The target is a DUF4242 domain-containing protein from the Terrabacteria group, possibly just one domain of it: MARYLVIHTPIELEDTSVQVPARMAELARFAGAEDANPRWLKTWSPDLSDDRIFSLWDAERGAEIERVLLRFDFSTHMRMEALRVWEWGPEEVLASDTNVSVTSTE

The starting binder is an antibody Fv with a heavy chain (HC) and a light chain (LC): VH: QVQLVESGGGLVKPGGSLRLSCAASGFISSAGRMTWIRQAPGQGLEWVSYIWLLLGISYYADSVKGRFTISRDNAKNSLFLQMNSLRVEDTAVYYCARIKEGKGLDVWGQGTTVTVSS VL: DIQMTQSPSSLSASVGDRVTITCRASQSVDDKLNWYQQKPGKAPKLLIYAASSLESGVPSRFSGSGSGTDFTLTISSLQPEDFATYYCQQLLSPNTMTFGQGTRLEIK

Co-folded model of the target and the binder:
């Protein structure tokens, strides 16, 4: 299980396209459960002037995240870039004179 | 250029219902956000509701929660505001507007008037 | 919610005057502050976004400044077409939007 930061950018579409809204409630129930794999943990939205969103996932591979987003009609609205990440912060910096970064995915 | 035109305003008694429409002409990003803003006679601007078109996520001002519903047509050229349990204080000109990435409310309609009166 | 308070509520001025309108937020909104102009019987029009950026087609006599909680709209030399009501609006909170109560600018 790995931690992913996913950048979602709106897909530019022609006005002749018919779009089905993303099934956000179903996505949240499916991927938000504590035992979900892949598991959607959190999403950040910038202010109202920015249509990008940033989500945090636990998954075995980025492709699993993409498959879930496609299943719930999210991928037709937003393209994704999944970055495998390791979390670190002040606690890790201050804990020793080593440069170890640690991600806890429990 | 994008143009927005509201319709569906009128006179209605307290407790009644009314459905406002906002027709868009020109190109609106299907990823965008749309909002309703109202202005009571002689008063300032008050935000009512907005919807993120692609994700179907919507938000409401506390003054209208549970009474108003923002929605869109599946054809994506129209935005609606269903107003139920109308009160005299809902009397206003209602504007629809686009929220432009990096800016804000850059395109507004001309407004449609709702009057709630006995 | 973030409350936006404008000052003054109304203002009389002559063509050619320098006019200053202020907007105060109840908590920091960074630079996510817009200014709108509204003439009687018309829809509002975006003037300034991101506190100080001028919208396309807006005359350069309009300027905005500030960040955090205190913001100012300035008209350097008032023109006849500038008599209108001006509103500030915060865009920091993605769940709500709030406007100031408005400042009516009238011809003296």
């Amino acid at each position: 299980m790995a931690r992913y930061l996913v950048i979602h950018t709106p897909i530019e579409l022609e006005d002749t396209s018919v779009q089905v809204p993303a099934r956000m409630a179903e996505l949240a129930r499916f991927a938000g459960a504590e035992d979900a794999n892949p598991r959607w943990l959190k999403t950040w939205s910038p202010d109202l002037s920015d249509d990008r969103i940033f989500s945090l996932w636990d998954a075995e591979r980025g492709a699993e995240i993409e498959r879930v987003l496609l299943r719930f009609d999210f991928s037709t609205h937003m393209r994704m870039e999944a970055l495998r990440v390791w979390e670190w912060g002040p606690e890790e910096v201050l804990a020793s004179d080593t440069n170890v970064s640690v991600t806890s995915t429990e | 250029q994008v143009q927005l035109v509201e319709s569906g305003g009128g006179l209605v008694k307290p407790g009644g219902s009314l459905r406002l429409s906002c027709a868009a002409s020109g190109f609106i990003s299907s990823a965008g956000r749309m909002t309703w803003i109202r202005q009571a006679p002689g008063q300032g601007l008050e935000w009512v509701s907005y919807i993120w078109l692609l994700l179907g996520i919507s938000y409401y001002a506390d003054s209208v929660k549970g009474r108003f519903t923002i929605s869109r047509d599946n054809a994506k050229n129209s935005l609606f505001l269903q107003m139920n349990s109308l009160r005299v204080e809902d009397t206003a000109v209602y504007y629809c507007a686009r929220i432009k990435e990096g800016k804000g409310l850059d395109v507004w309609g001309q407004g449609t008037t709702v009057t709630v009166s006995s | 919610d973030i409350q936006m308070t404008q000052s003054p509520s109304s203002l009389s001025a002559s063509v050619g005057d320098r006019v200053t309108i202020t907007c105060r937020a109840s908590q920091s909104v960074d630079d996510k502050l817009n200014w709108y102009q509204q003439k009687p019987g018309k829809a509002p029009k975006l003037l300034i976004y991101a506190a100080s950026s001028l919208e396309s087609g807006v005359p350069s006599r309009f300027s905005g400044s500030g960040s955090g909680t205190d913001f100012t709209l300035t008209i350097s030399s008032l023109q006849p077409e500038d008599f209108a009501t001006y509103y500030c609006q915060q865009l920091l909170s993605p769940n709500t939007m709030t406007f100031g109560q408005g400042t009516r600018l009238e011809i003296k």

The site lies mostly in loops, including an acidic run from Ser45 to Arg52 and the residues Phe74 and His77. Met24 contributes from a helix, and Pro10, Ile53 and Met78 from strands. Numbering is sequential along each chain, with no antibody scheme applied. Binder residues carry an HC or LC label, and unlabelled ones belong to the target.

All structures and binding effects here are computed estimates that only experiments could confirm. Each mutant carries one swap and is compared with the incumbent, the best design so far. At first that is the starting Fv, which the prediction cannot place reliably on the target.

Swapping HC phenylalanine 27 to tryptophan, in CDR-H1, gives a binder likely on par with the incumbent. Neither version settles into a dependable binding mode, so there are no contacts to compare. HC Phe27 stays.

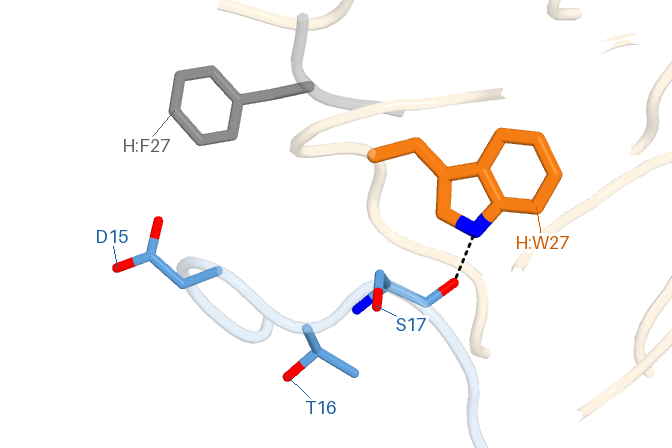
HC phenylalanine 27 to tryptophan near Asp15, Thr16 and Ser17, with the old side chain gray, the new one orange and target residues blue. In every panel, a dashed line is a polar contact in that particular model; a bond that most other predictions lack is treated as absent in the text.

With HC leucine 55 to phenylalanine, in CDR-H2, predicted affinity for the target increases. The leucine version has no reliable placement, whereas the new ring rests against Met24, Ile53 and Phe74. These form a hydrophobic patch, and a broad aromatic side chain plausibly covers enough of it to anchor the antibody. This mutant becomes the incumbent.

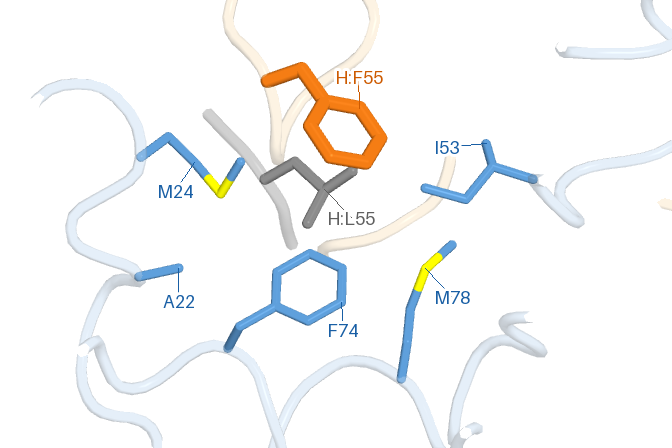
HC leucine 55 to phenylalanine, shown with Met24, Ile53, Phe74 and Met78.

The binder bearing HC phenylalanine 55 to valine is predicted to underperform the incumbent. Valine keeps the contact with Met24 but loses Ile53 and Phe74. Since all three residues tried here are hydrophobic, the advantage of phenylalanine seems to lie in its reach and flat shape. HC Phe55 is retained.

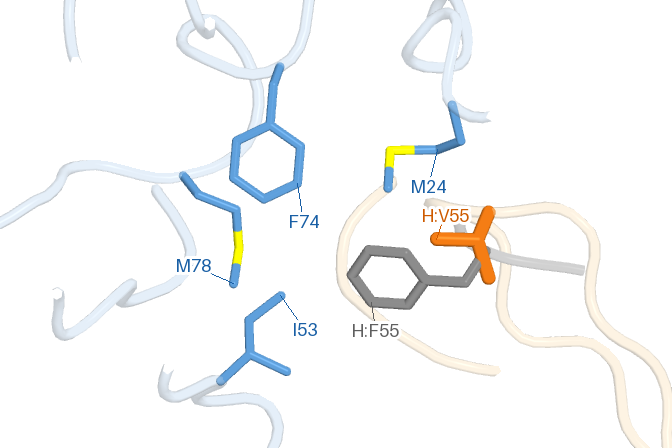
HC phenylalanine 55 to valine, shown with Met24, Ile53, Phe74 and Met78.

Next door, the HC leucine 54 to threonine mutant is computed to bind much more weakly. The leucine nestles against Phe74, His77 and Met78, and with threonine the complex no longer has a trustworthy orientation. A shorter side chain carrying a hydroxyl is probably a poor partner for this largely nonpolar surface, and the swap is dropped.

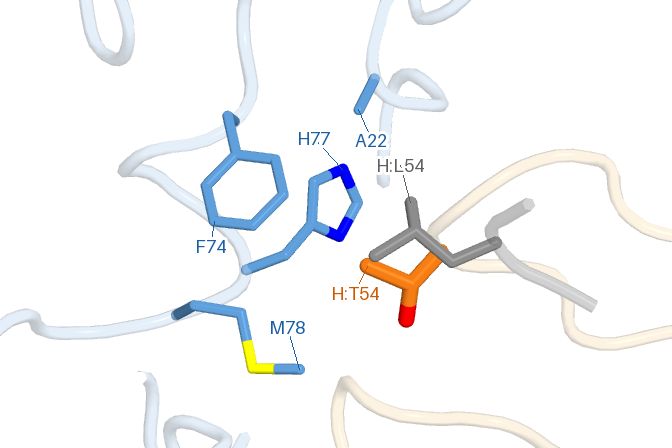
HC leucine 54 to threonine, shown with Ala22, Phe74, His77 and Met78.

Changing LC leucine 91 to glutamate, in CDR-L3, likely makes a far poorer binder than the incumbent. LC Leu91 holds Leu48 in two ways, through side-chain packing and a hydrogen bond between the backbones. The mutant cannot be docked with any confidence. Glutamate sets a negative charge against a hydrophobic residue in an already acidic loop, which may explain the loss. The leucine stays.

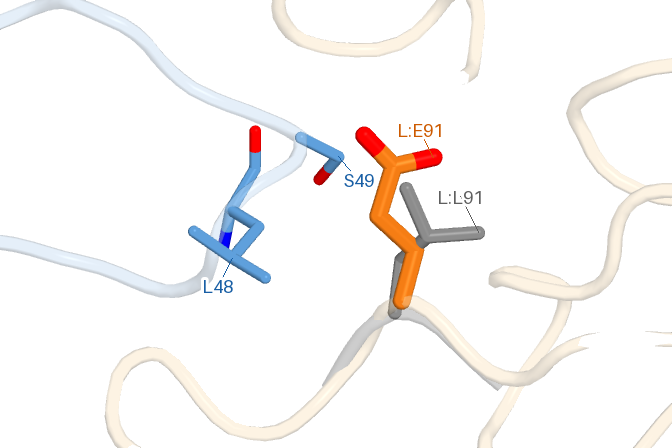
LC leucine 91 to glutamate, shown with Leu48 and Ser49.

For HC glycine 102 to threonine, in CDR-H3, predicted affinity decreases. The glycine makes a backbone-to-backbone hydrogen bond with Ser49, while threonine only grazes that residue. Having no side chain, glycine can approach closely and adopt backbone angles that are difficult for a β-branched residue, and either property could matter here. HC Gly102 is kept.

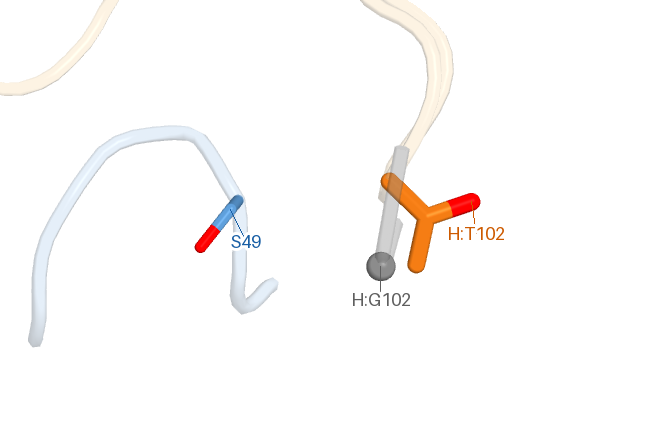
HC glycine 102 to threonine, shown with Ser49.

The binder bearing HC leucine 54 to valine is expected to fall short of the incumbent. Of the leucine's three partners, valine keeps His77 and gives up Phe74 and Met78. Elsewhere, HC Arg33 gains a hydrogen bond to the Leu48 backbone, HC Trp52 meets Asp51 and HC Phe55 reaches Met78, while HC Glu101 stops packing against Asp50. These shifts do not make up the difference, so HC Leu54 remains. Valine is about the size of threonine yet costs less, which suggests that both length and nonpolar character count here.

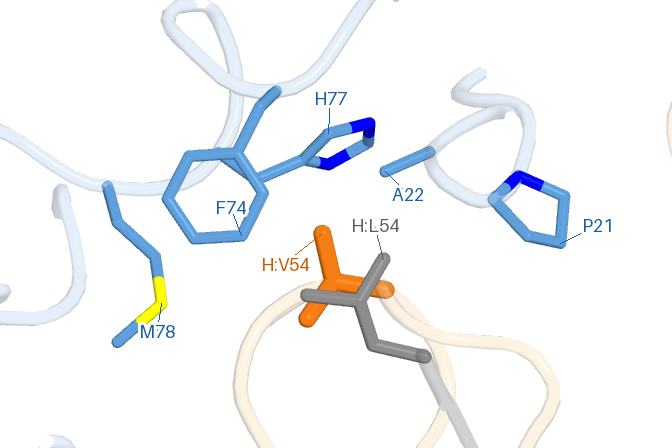
HC leucine 54 to valine, shown with Phe74, His77 and Met78.

All told, the LC lysine 32 to glutamine mutant, altered in CDR-L1, is predicted to bind more weakly. The lysine lies against Asp47, forms a salt bridge with it and hydrogen-bonds to Ser49, whereas glutamine hardly reaches either. The HC shifts too: HC Arg33 loses its salt bridge with Asp51, HC Phe55 replaces HC Ala31 against Met78, and HC Glu101 no longer sits near the like charge of Asp50. With so much changing, the loss cannot be pinned on the missing lysine charge alone. The incumbent stands.

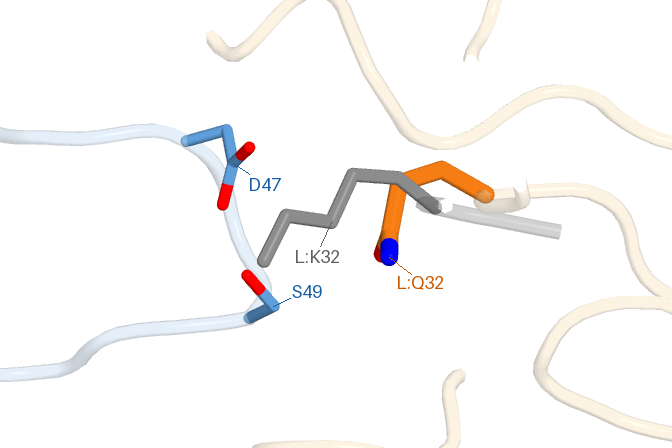
LC lysine 32 to glutamine, shown with Asp47 and Ser49.

Swapping HC arginine 33 to methionine, in CDR-H1, likely yields a much poorer binder. The arginine lies along Leu48 and makes a salt bridge with Asp51, and with methionine no credible binding mode remains. Methionine offers a long, flexible chain but no charge, so the charged tip of arginine appears to be important. HC Arg33 is kept.

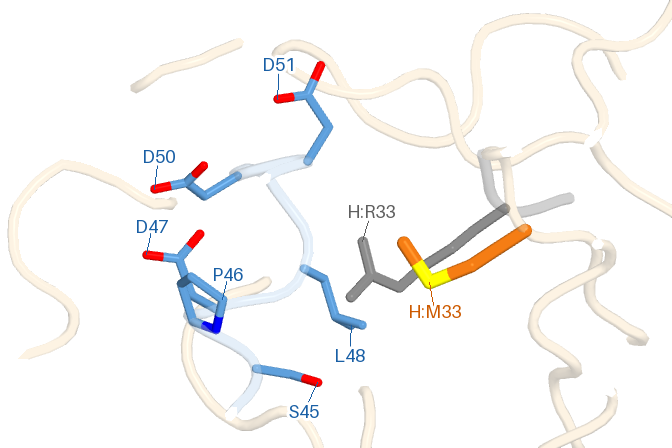
HC arginine 33 to methionine, shown with Asp47, Leu48, Asp50 and Asp51.

With HC glutamate 101 to histidine, in CDR-H3, predicted affinity rises. The glutamate presses against Asp50 and Asp51, holding its negative charge close to both and to Glu12. Histidine keeps that packing and adds a hydrogen bond to the Asp51 backbone. HC Trp52 also gains contact with Asp51, and LC Leu91 with Ser49. Because histidine is mostly neutral at physiological pH, the benefit probably comes from relieved repulsion and the new hydrogen bond. This mutant takes over as the incumbent.

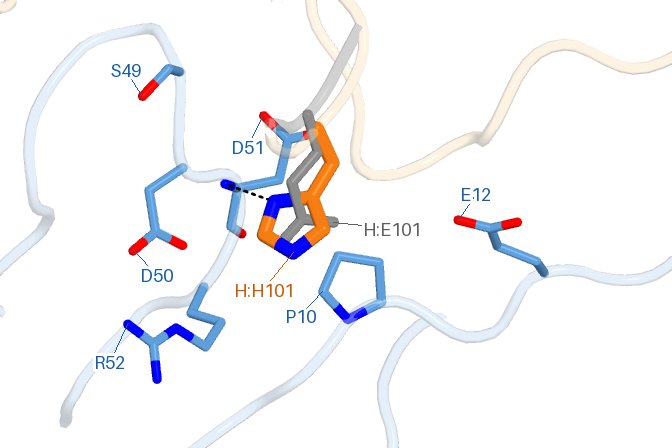
HC glutamate 101 to histidine, shown with Glu12, Asp50, Asp51 and Arg52.

The binder bearing LC serine 93 to glycine, in CDR-L3, is predicted to outperform the incumbent. Both residues merely brush Leu48, and the only other change is that HC Trp52 loses its contact with Asp51, so the contacts do not explain the gain. Glycine might let the loop settle more comfortably, but that is conjecture. The swap is carried forward with HC Phe55 and HC His101.

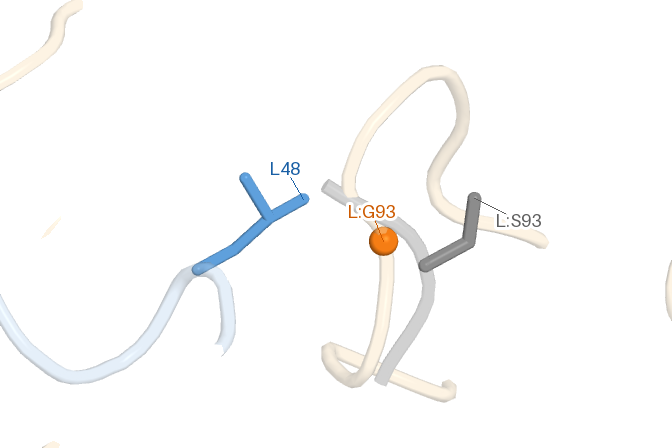
LC serine 93 to glycine, shown with Leu48.

The LC leucine 91 to proline mutant is computed to bind much more weakly. Proline preserves the backbone hydrogen bond with Leu48 but does not pack against it. LC Leu92 picks up a contact with Asp47, while HC Arg33 loses the hydrogen bond it makes to the Leu48 backbone in the incumbent. The backbone bond at LC 91 therefore seems insufficient without a suitable side chain, and the leucine stays.

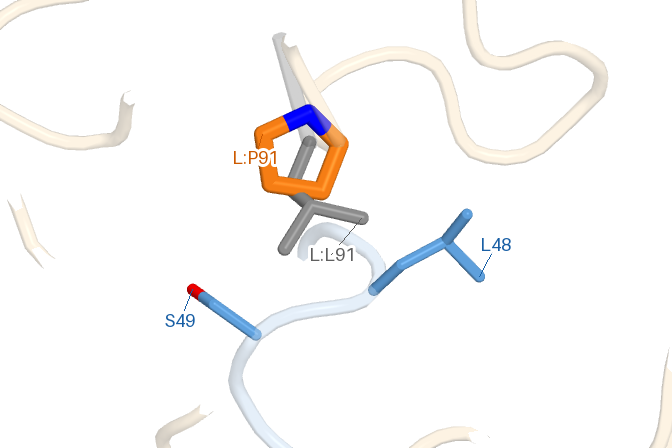
LC leucine 91 to proline, shown with Leu48 and Ser49.

Changing LC leucine 91 to phenylalanine likely gives a far poorer binder than the incumbent. The ring still contacts Leu48, but the backbone hydrogen bond moves to LC Leu92, and HC Arg33 again loses its bond to the Leu48 backbone. The extra bulk may push the target loop out of register. Taken with glutamate and proline, this points to a position that needs the particular size and shape of leucine, which is retained.

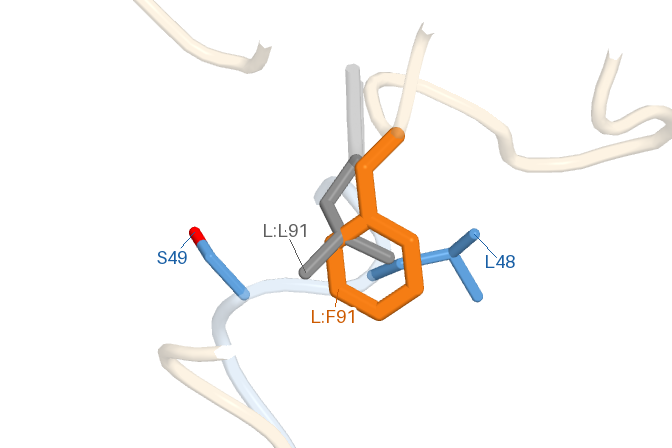
LC leucine 91 to phenylalanine, shown with Leu48 and Ser49.

For LC lysine 32 to valine, predicted affinity is about maintained. Valine gives up the salt bridge but still packs against Asp47, so the charge appears dispensable in this design. Glutamine lost the packing as well, which may be why it fared worse, although it was tried in an earlier incumbent. With no clear gain, LC Lys32 stays.

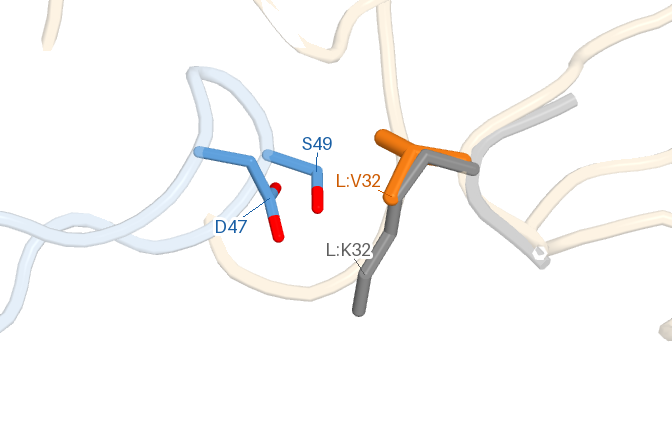
LC lysine 32 to valine, shown with Asp47 and Ser49.

The binder bearing LC leucine 92 to isoleucine, in CDR-L3, is expected to perform like the incumbent. Both side chains only skim Asp47 and Leu48. A conservative swap at the rim of an interface often changes little, and this one is not taken up.

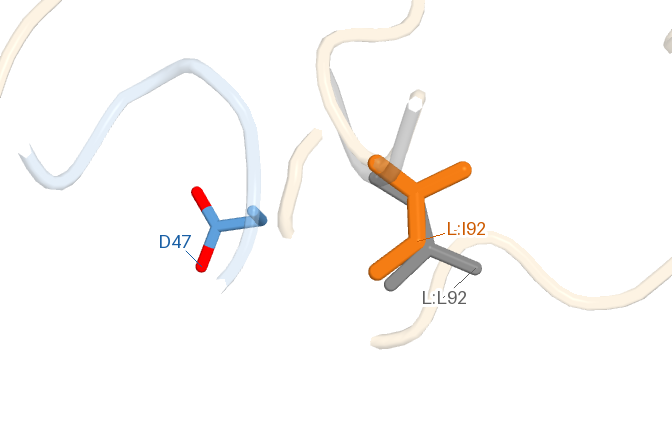
LC leucine 92 to isoleucine, shown with Asp47.

All told, the HC arginine 33 to tryptophan mutant is predicted to bind far more weakly. In the incumbent, the arginine packs against Leu48, hydrogen-bonds to its backbone and pairs with Asp51. With tryptophan, the placement of the antibody becomes unreliable. As neither a flexible nor an aromatic hydrophobe can stand in, the position probably depends on arginine's combination of reach, charge and hydrogen bonding. The incumbent is unchanged.

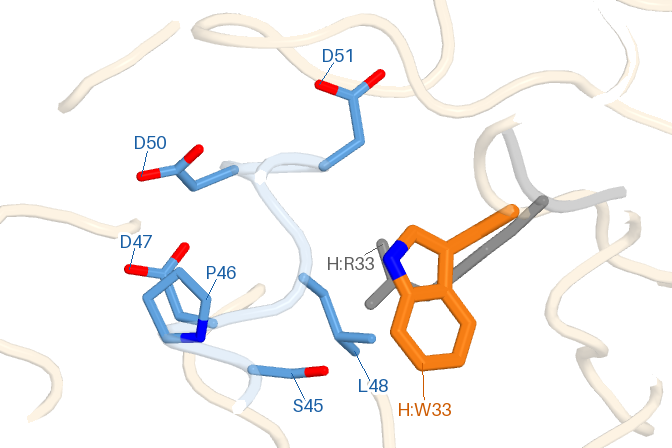
HC arginine 33 to tryptophan, shown with Asp47, Leu48, Asp50 and Asp51.

The best design overall combines HC leucine 55 to phenylalanine, HC glutamate 101 to histidine and LC serine 93 to glycine: VH: QVQLVESGGGLVKPGGSLRLSCAASGFISSAGRMTWIRQAPGQGLEWVSYIWLLFGISYYADSVKGRFTISRDNAKNSLFLQMNSLRVEDTAVYYCARIKHGKGLDVWGQGTTVTVSS VL: DIQMTQSPSSLSASVGDRVTITCRASQSVDDKLNWYQQKPGKAPKLLIYAASSLESGVPSRFSGSGSGTDFTLTISSLQPEDFATYYCQQLLGPNTMTFGQGTRLEIK

It is predicted to bind far better than the starting Fv, although confidence in its modelled interface is only moderate.

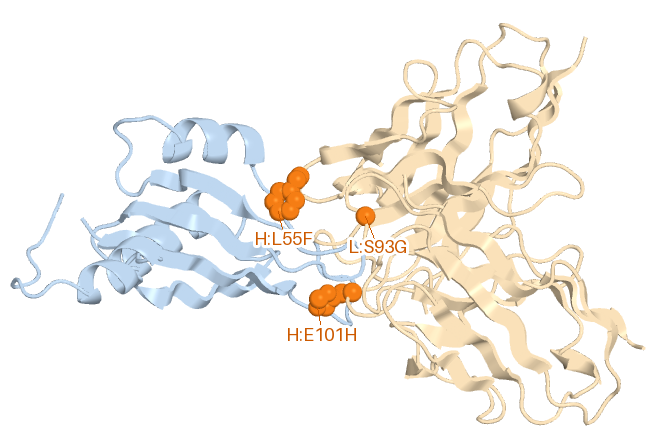
The whole final complex, with the target pale blue, the binder pale orange and the side chains that differ from the start as orange spheres.

The predictions favor a binder that engages two surfaces of this target. On the hydrophobic patch, they favor an aromatic ring at HC 55 spanning Met24, Ile53 and Phe74, and leucine at HC 54 against Phe74, His77 and Met78. Shorter or more polar side chains there are best avoided.

On the acidic loop, they favor arginine at HC 33 to link Leu48 and Asp51, leucine at LC 91 to fit against Leu48, and glycine at HC 102 to meet the Ser49 backbone. Histidine is preferred to glutamate at HC 101, as is glycine to serine at LC 93, the latter for unclear reasons. LC 32 accepts lysine or valine, both of which pack against Asp47, and LC 92 accepts leucine or isoleucine. The predictions argue against negative charge facing this loop, hydrophobic replacements for HC Arg33, and swaps that disturb the packing or backbone hydrogen bonds at Leu48 and Ser49.